Shaping a minibinder against CmtR

A lone tyrosine sits among leucines, methionines and valines at a mostly helical site on CmtR, a cadmium- and lead-sensing transcriptional regulator from Arthrobacter. Every structure and binding change here is a computer prediction, not a measurement.

Target: MLTNERYLDVMNRLGRAMADPTRSRLLMTLLDHPAYPADLARELELTRSNVSNHLACLRDCGIVIARSEGRQTRYQIADPHLAKVLTSLVEVSLAVNEGAPCLDAGCSLPGCQDAVVTA

Starting binder: GEVERLRRRVRRAAEELQRKLLEKFDRNGGEMSDRGITYMLLAAYLYYSAPYVDSEAELRRRIRILERPIAAQ

This is the structural model for those sequences.
Amino acid sequence: MLTNERYLDVMNRLGRAMADPTRSRLLMTLLDHPAYPADLARELELTRSNVSNHLACLRDCGIVIARSEGRQTRYQIADPHLAKVLTSLVEVSLAVNEGAPCLDAGCSLPGCQDAVVTA
Amino acid sequence: GEVERLRRRVRRAAEELQRKLLEKFDRNGGEMSDRGITYMLLAAYLYYSAPYVDSEAELRRRIRILERPIAAQ
Repeated sequence: MLTNERYLDVMNRLGRAMADPTRSRLLMTLLDHPAYPADLARELELTRSNVSNHLACLRDCGIVIARSEGRQTRYQIADPHLAKVLTSLVEVSLAVNEGAPCLDAGCSLPGCQDAVVTA
Repeated sequence: GEVERLRRRVRRAAEELQRKLLEKFDRNGGEMSDRGITYMLLAAYLYYSAPYVDSEAELRRRIRILERPIAAQ
């Protein structure tokens, strides 16, 4: 029972960290490829400071890792096994919504569902 | 109103799904499959993301995800 409570606590902490819409968008981009904070900020139309704060939260929860590359820091999903789980989570969500697949892996959020296009 | 009721229902459905998954985990000798891990995390994500959702249609969709039979998956 203590083992189950710790397992549940870990999963709930991860779920809470990912629940923020901005962090969800960052994660979906990082599932596709590793990225620098400046590139994430540009791609998602966020400030560099905002991106850095969200990446720090994801790193502290163990979801992403930062790799120093000279003057830049590159972020990626912490573990290939975790990436596979996140991909499966998106696939389960899309299967329930069978008539309208979304091109954006993070599109379980309301705005993206309303605008789903199959092109 | 109705949105808040649906948010509460999402949270309750998420808790119930996690409870069922933990029971299955216990029956399987403390092993959780990749599929079980995925649904455990999905339930947590939907629980904590419910306050960000204002659409009744999306909240109802999330309840359907959470209430799908586990054995059929």

The 73-residue binder has three helices. Helix 2 lies along target M11, L14, M18 and L89, helix 1 meets target N4, L8 and N12, and helix 3 reaches target V96 and N97. Each mutant is made from the running best, initially the starting binder. Residues belong to the binder unless marked as the target's.

Q: How does Y48H+Y52Q bind compared with the running best?

A: Far more weakly, by prediction, with no reliable placement on the target. In helix 2, Y48 covers target N12 and R16, and Y52 covers target A19, D20 and P21. Smaller polar replacements probably sacrifice that broad contact, though their effects cannot be separated.

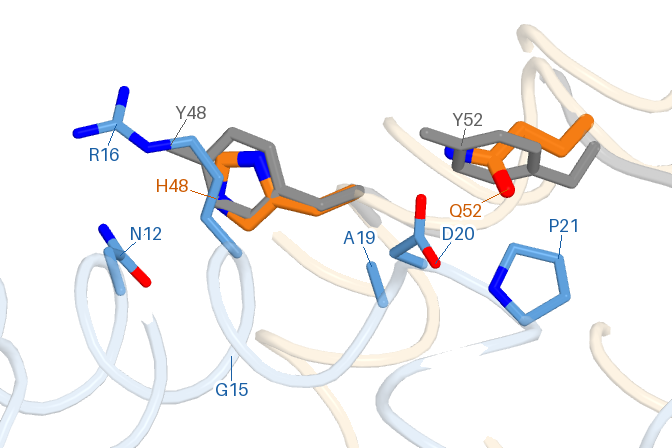
Y48H+Y52Q overlaid on the earlier pose near target N12, R16 and P21, with old side chains gray, new ones orange and target residues blue. Dashes in these pictures mark polar contacts in a single prediction; only those that persist from model to model count as bonds in the text.

Q: Good or bad for binding: F25L?

A: Neither, the prediction says, so the running best stays. Phenylalanine in helix 1 rests against target N4, whereas leucine only grazes it, suggesting that this contact contributes little.

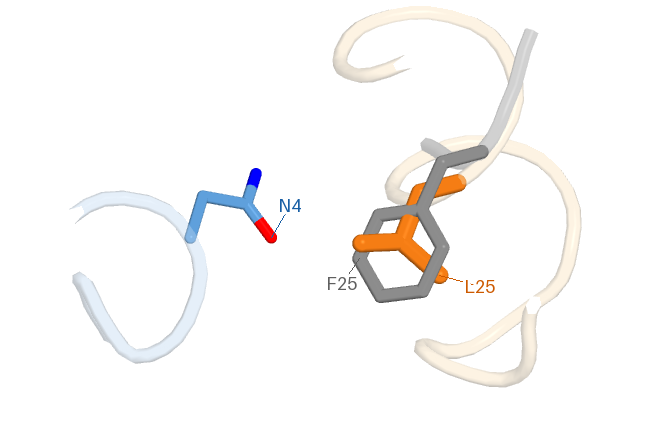
F25L beside target N4.

Q: Is F25A+Y48D favourable or unfavourable for binding?

A: Predicted to be very unfavourable, leaving no dependable pose. Both rings go, from beside target N4 and from target N12 and R16. Aspartate might pair with arginine, but it cannot supply a tyrosine's flat surface. Either change could be responsible.

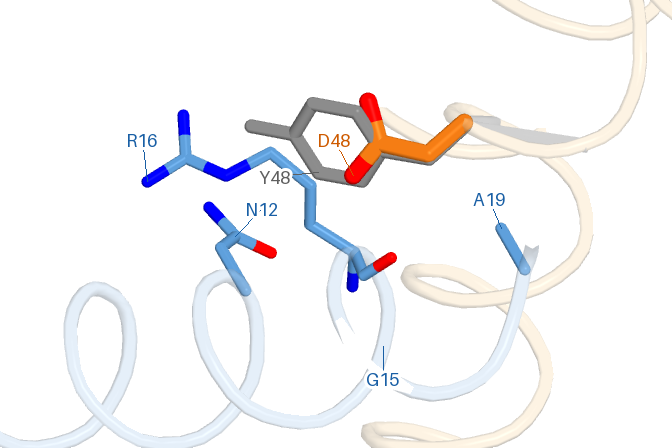
Y48D overlaid on the earlier pose near target N12 and R16.

Q: Does L22F+Y45Q undermine what the running best does well?

A: Yes, predicted binding falls. In helix 1, F22 keeps target L8 but trades target N4 for Y7. In helix 2, Q45 touches target M18 and hydrogen-bonds to its backbone, but loses the tyrosine's contact with target A19. The new bond may be poor compensation for a ring, though L22F could also hurt.

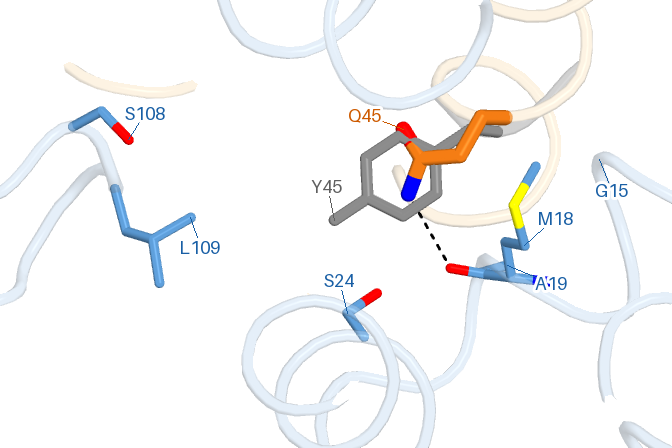
Y45Q near target M18 and A19.

Q: How does L42I+R64Q compare with the running best in binding?

A: It is predicted to bind much more weakly, and its position becomes uncertain. L42 in helix 2 lies against target L89, while R64 in helix 3 has no lasting partner. Isoleucine branches nearer the backbone and may fit badly, but R64Q could matter too.

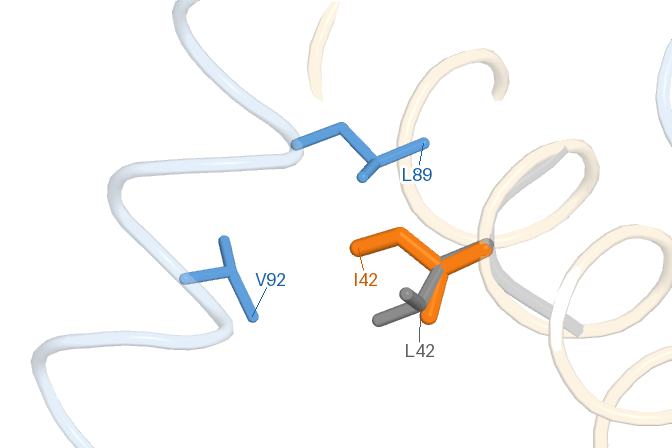
L42I overlaid on the earlier pose near target L89 and V92.

Q: Is R35E+P69L good or bad for binding?

A: Good, by prediction, and it becomes the running best. Position 35 in helix 2 stays clear of the target, while L69 brushes target V92, which proline did not. The binder also shifts. Removing proline may steady helix 3, but the contacts alone explain little.

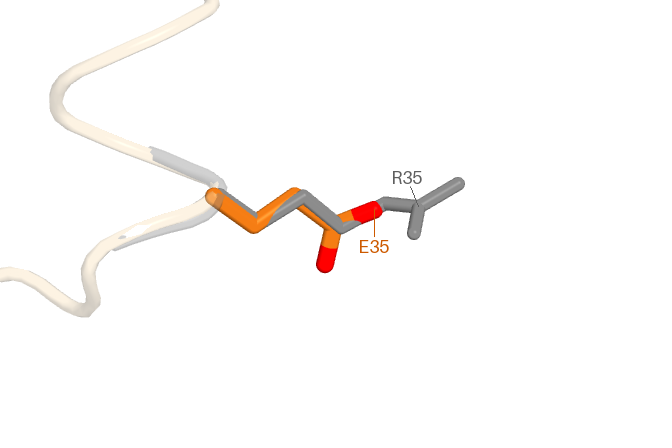
R35E, with the old binder overlaid on the new pose and no target residue close enough to draw.

Q: State whether Y45F+R62L is favourable or unfavourable for binding.

A: Strongly unfavourable in the model. F45 retains target M18 and A19, and position 62 in helix 3 has no steady contact either way. The binder moves and S49 loses target A19, but neither change clearly accounts for so large a drop.

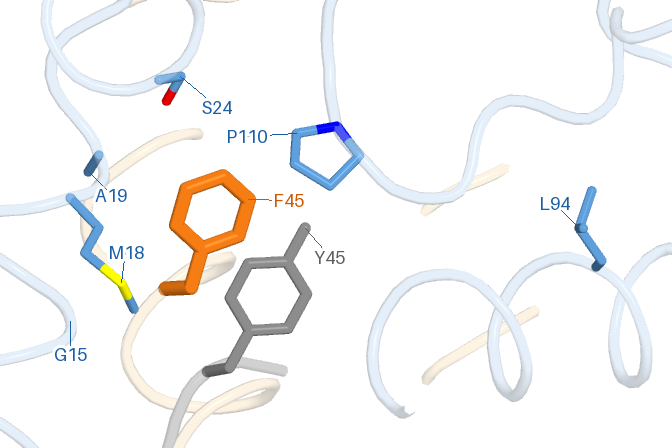
Y45F near target M18, A19 and S24.

Q: Does L41E+L42Y undermine the running best?

A: Yes, severely: predicted binding drops and no trustworthy pose emerges. L41 nestles among target L14, M18 and L89, and L42 also meets target L89. Burying a charge there while adding a bulky ring next door probably disrupts this greasy patch.

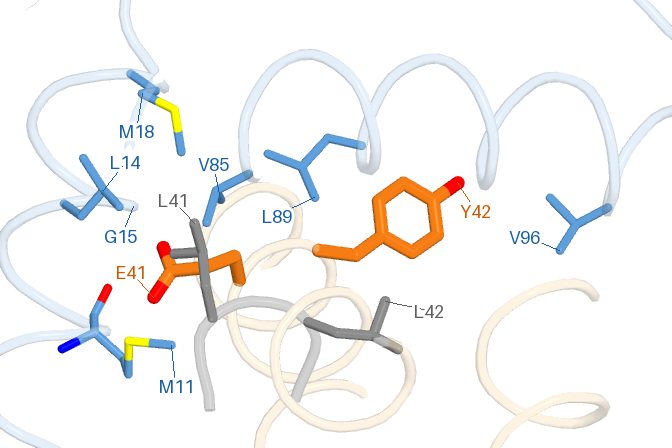
L41E+L42Y near target L14, M18 and L89.

Q: Describe how L22N+E58R binds relative to the running best.

A: More weakly, as modelled. L22 now only skims target L8, and asparagine meets target N4 instead. Position 58 in helix 3 holds no lasting contact. The binder shifts, and L41 exchanges target L89 for M11, perhaps loosening the hydrophobic centre.

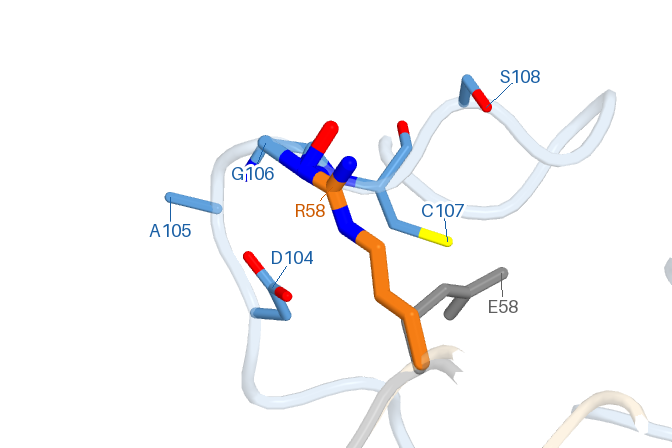
E58R near target D104 to S108, with the old binder overlaid on the new pose.

Q: Good or bad for binding: E2R+Y45F?

A: Predicted to be good, and both changes are kept. Position 2 in helix 1 stays off the target, F45 still covers target M18 and A19, and A44 loses target N12. These contacts do not explain the gain. Y45F also appeared alongside R62L, so its context matters, but the hydroxyl seems dispensable here.

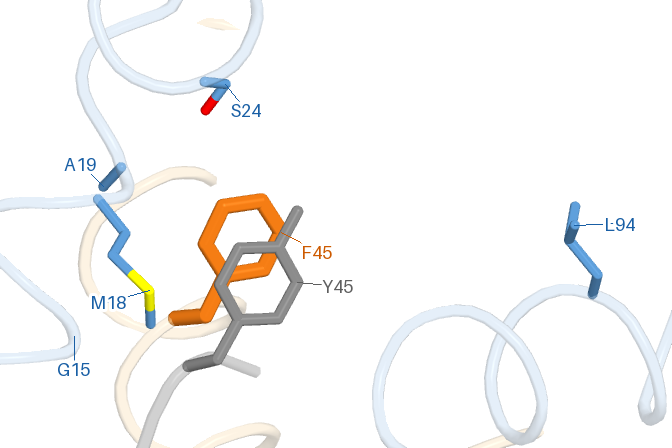
Y45F beside target G15, M18 and A19.

Q: Is G36D favourable or unfavourable for binding?

A: Neither; it looks neutral in the model and is not kept. Neither glycine nor aspartate engages the target from this helix 2 position, which probably explains why a charge is tolerated.

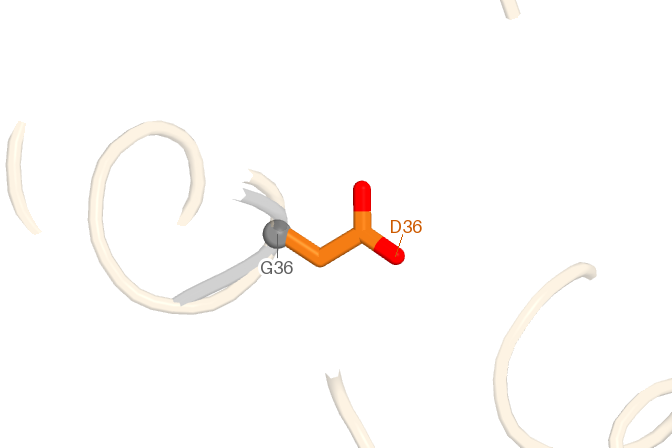
G36D, with the old binder overlaid on the new pose and no target residue near enough to draw.

Q: Does F25L+I37V undermine what the running best does well?

A: No, it keeps pace in predicted binding, without replacing it. F25 has no steady contact at this stage, and leucine just reaches target N4. In helix 2, valine preserves isoleucine's contact with target V85, so a smaller hydrophobic group apparently suffices.

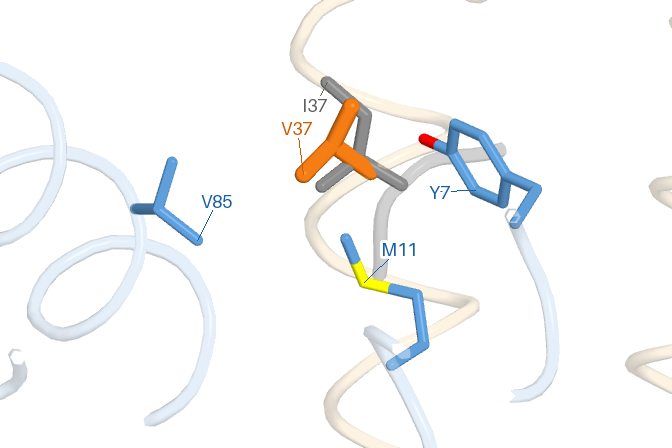
I37V near target Y7, M11 and V85.

Q: How does M40Y bind compared with the running best?

A: It is expected to bind more weakly. Both side chains meet target L8 and M11 from helix 2, and L41 gains target M11. However, Q18 loses target L8, M32 loses target Y7, and Y48 loses target N12. The rigid ring may displace neighbours that flexible methionine accommodates.

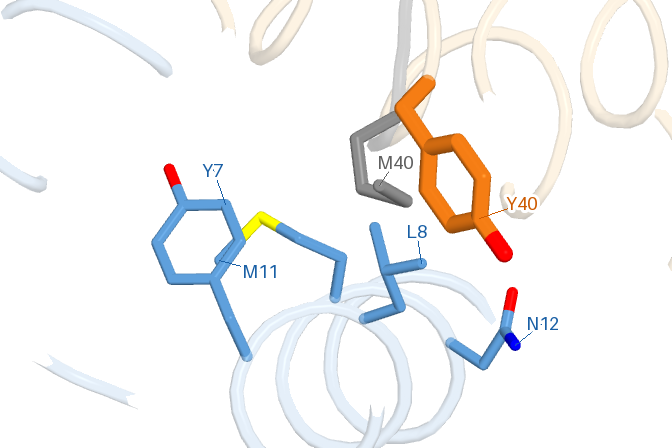
M40Y among target Y7, L8, M11 and N12.

Q: Is Q18K+D34S good or bad for binding?

A: Very bad, by prediction. In helix 1, lysine preserves glutamine's contact with target L8 and hydrogen bond to target N12. In helix 2, serine loses aspartate's hydrogen bond to target H81, and R61 also leaves target N97. The lost bond is a plausible cause, though lysine's added charge could contribute.

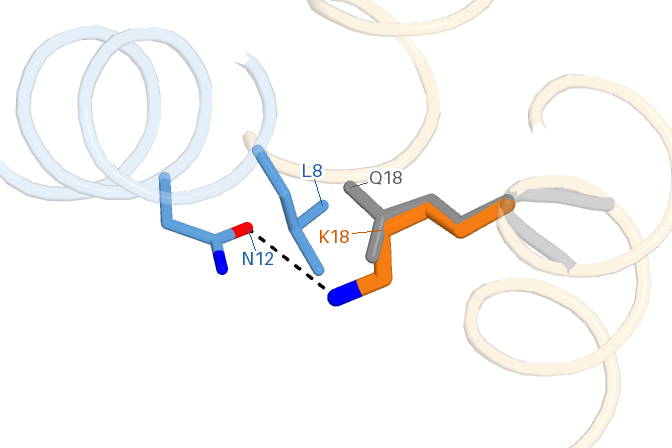
Q18K near target L8 and N12, with the old binder overlaid on the new pose.

Q: State whether E15P+L46Y is favourable or unfavourable for binding.

A: Favourable in the model, giving a new running best. Leucine at 46 in helix 2 has no steady partner, but tyrosine hydrogen-bonds to target S93. Position 15 in helix 1 stays off the target. The bond may help, though proline usually strains a helix and neither change is tested alone.

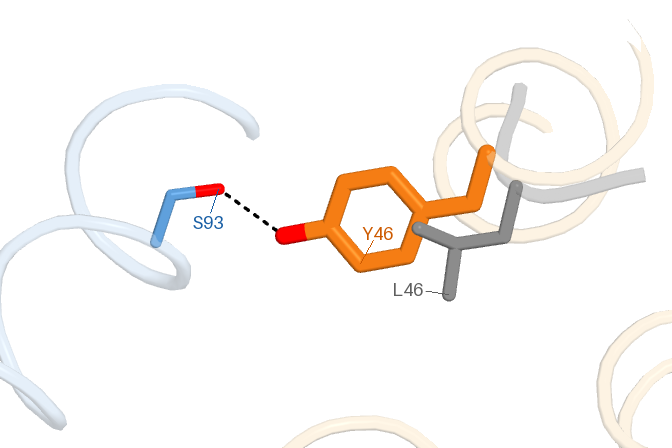
L46Y beside target S93.

Q: Does S49D+R68L undermine the running best?

A: Yes, predicted binding falls sharply. Serine in helix 2 sits against target A19, whereas aspartate only brushes target A19 and D20, and Y52 loses target D20. Repulsion between the aspartates may outweigh several gains: L68, unlike the arginine, meets target P110 from helix 3, as does L69; R61 reaches target V96; and D34 forms a salt bridge with target K84.

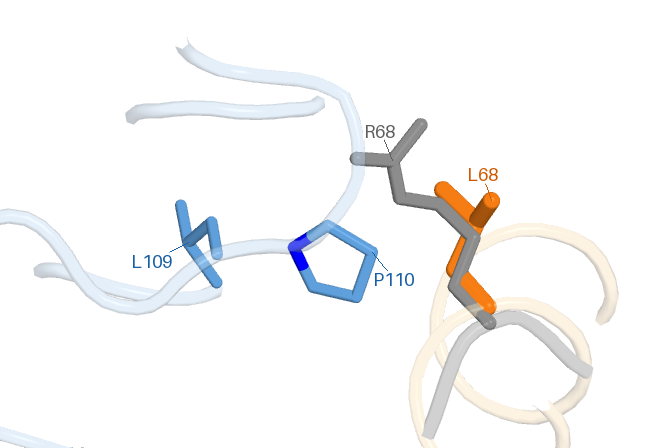
R68L near target L109 and P110.

Q: How does M32K bind relative to the running best?

A: More tightly, by prediction, so it is kept. Both methionine and lysine lie against target Y7 from the loop before helix 2. Lysine may keep hydrocarbon contact while offering its charge to the ring or to water, but the unchanged contact leaves the reason open.

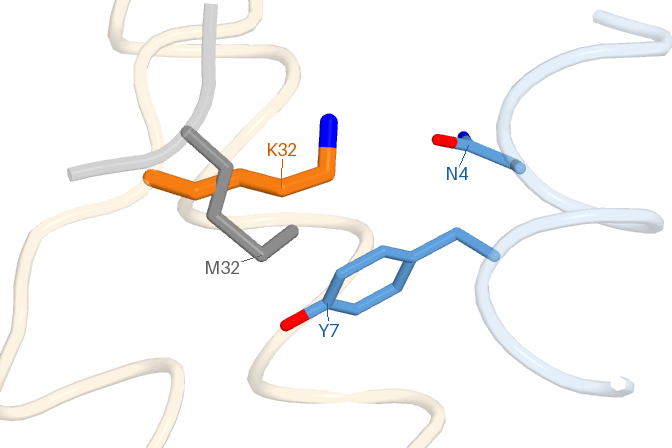
M32K near target N4 and Y7.

The best design overall carries E2R+E15P+M32K+R35E+Y45F+L46Y+P69L. It is predicted to bind far better than the start, with a confidently modelled interface.

Final binder: GRVERLRRRVRRAAPELQRKLLEKFDRNGGEKSDEGITYMLLAAFYYYSAPYVDSEAELRRRIRILERLIAAQ

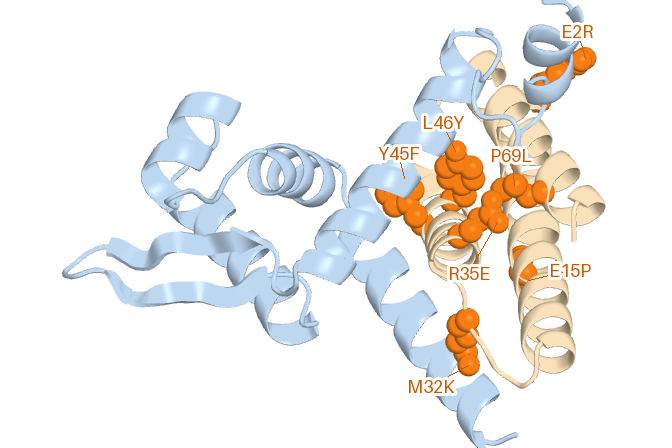
The final complex, with the target pale blue, the binder pale orange and changed side chains as orange spheres.

The predictions favor a hydrophobic centre on helix 2: leucines at 41 and 42 against target L89 and its neighbours, flexible methionine at 40 by target L8 and M11, and isoleucine or valine at 37 on target V85. They favor aromatic rings at 45, 48 and 52 along target N12 to P21, with small, uncharged serine at 49.

Around the edge, the favored design has lysine at 32 on target Y7 and hydrogen bonds from Q18, D26, D34 and Y39 to target N12, N4, H81 and S108 respectively. In the final model R61, rather than Y46, bonds to target S93. Positions 25 and 36 show some tolerance.

The predictions argue against a ring at 40 and, less certainly because those changes come in pairs, against charge at 41, reshaping 42, removing the helix 2 rings, losing D34 or placing an acid beside target D20.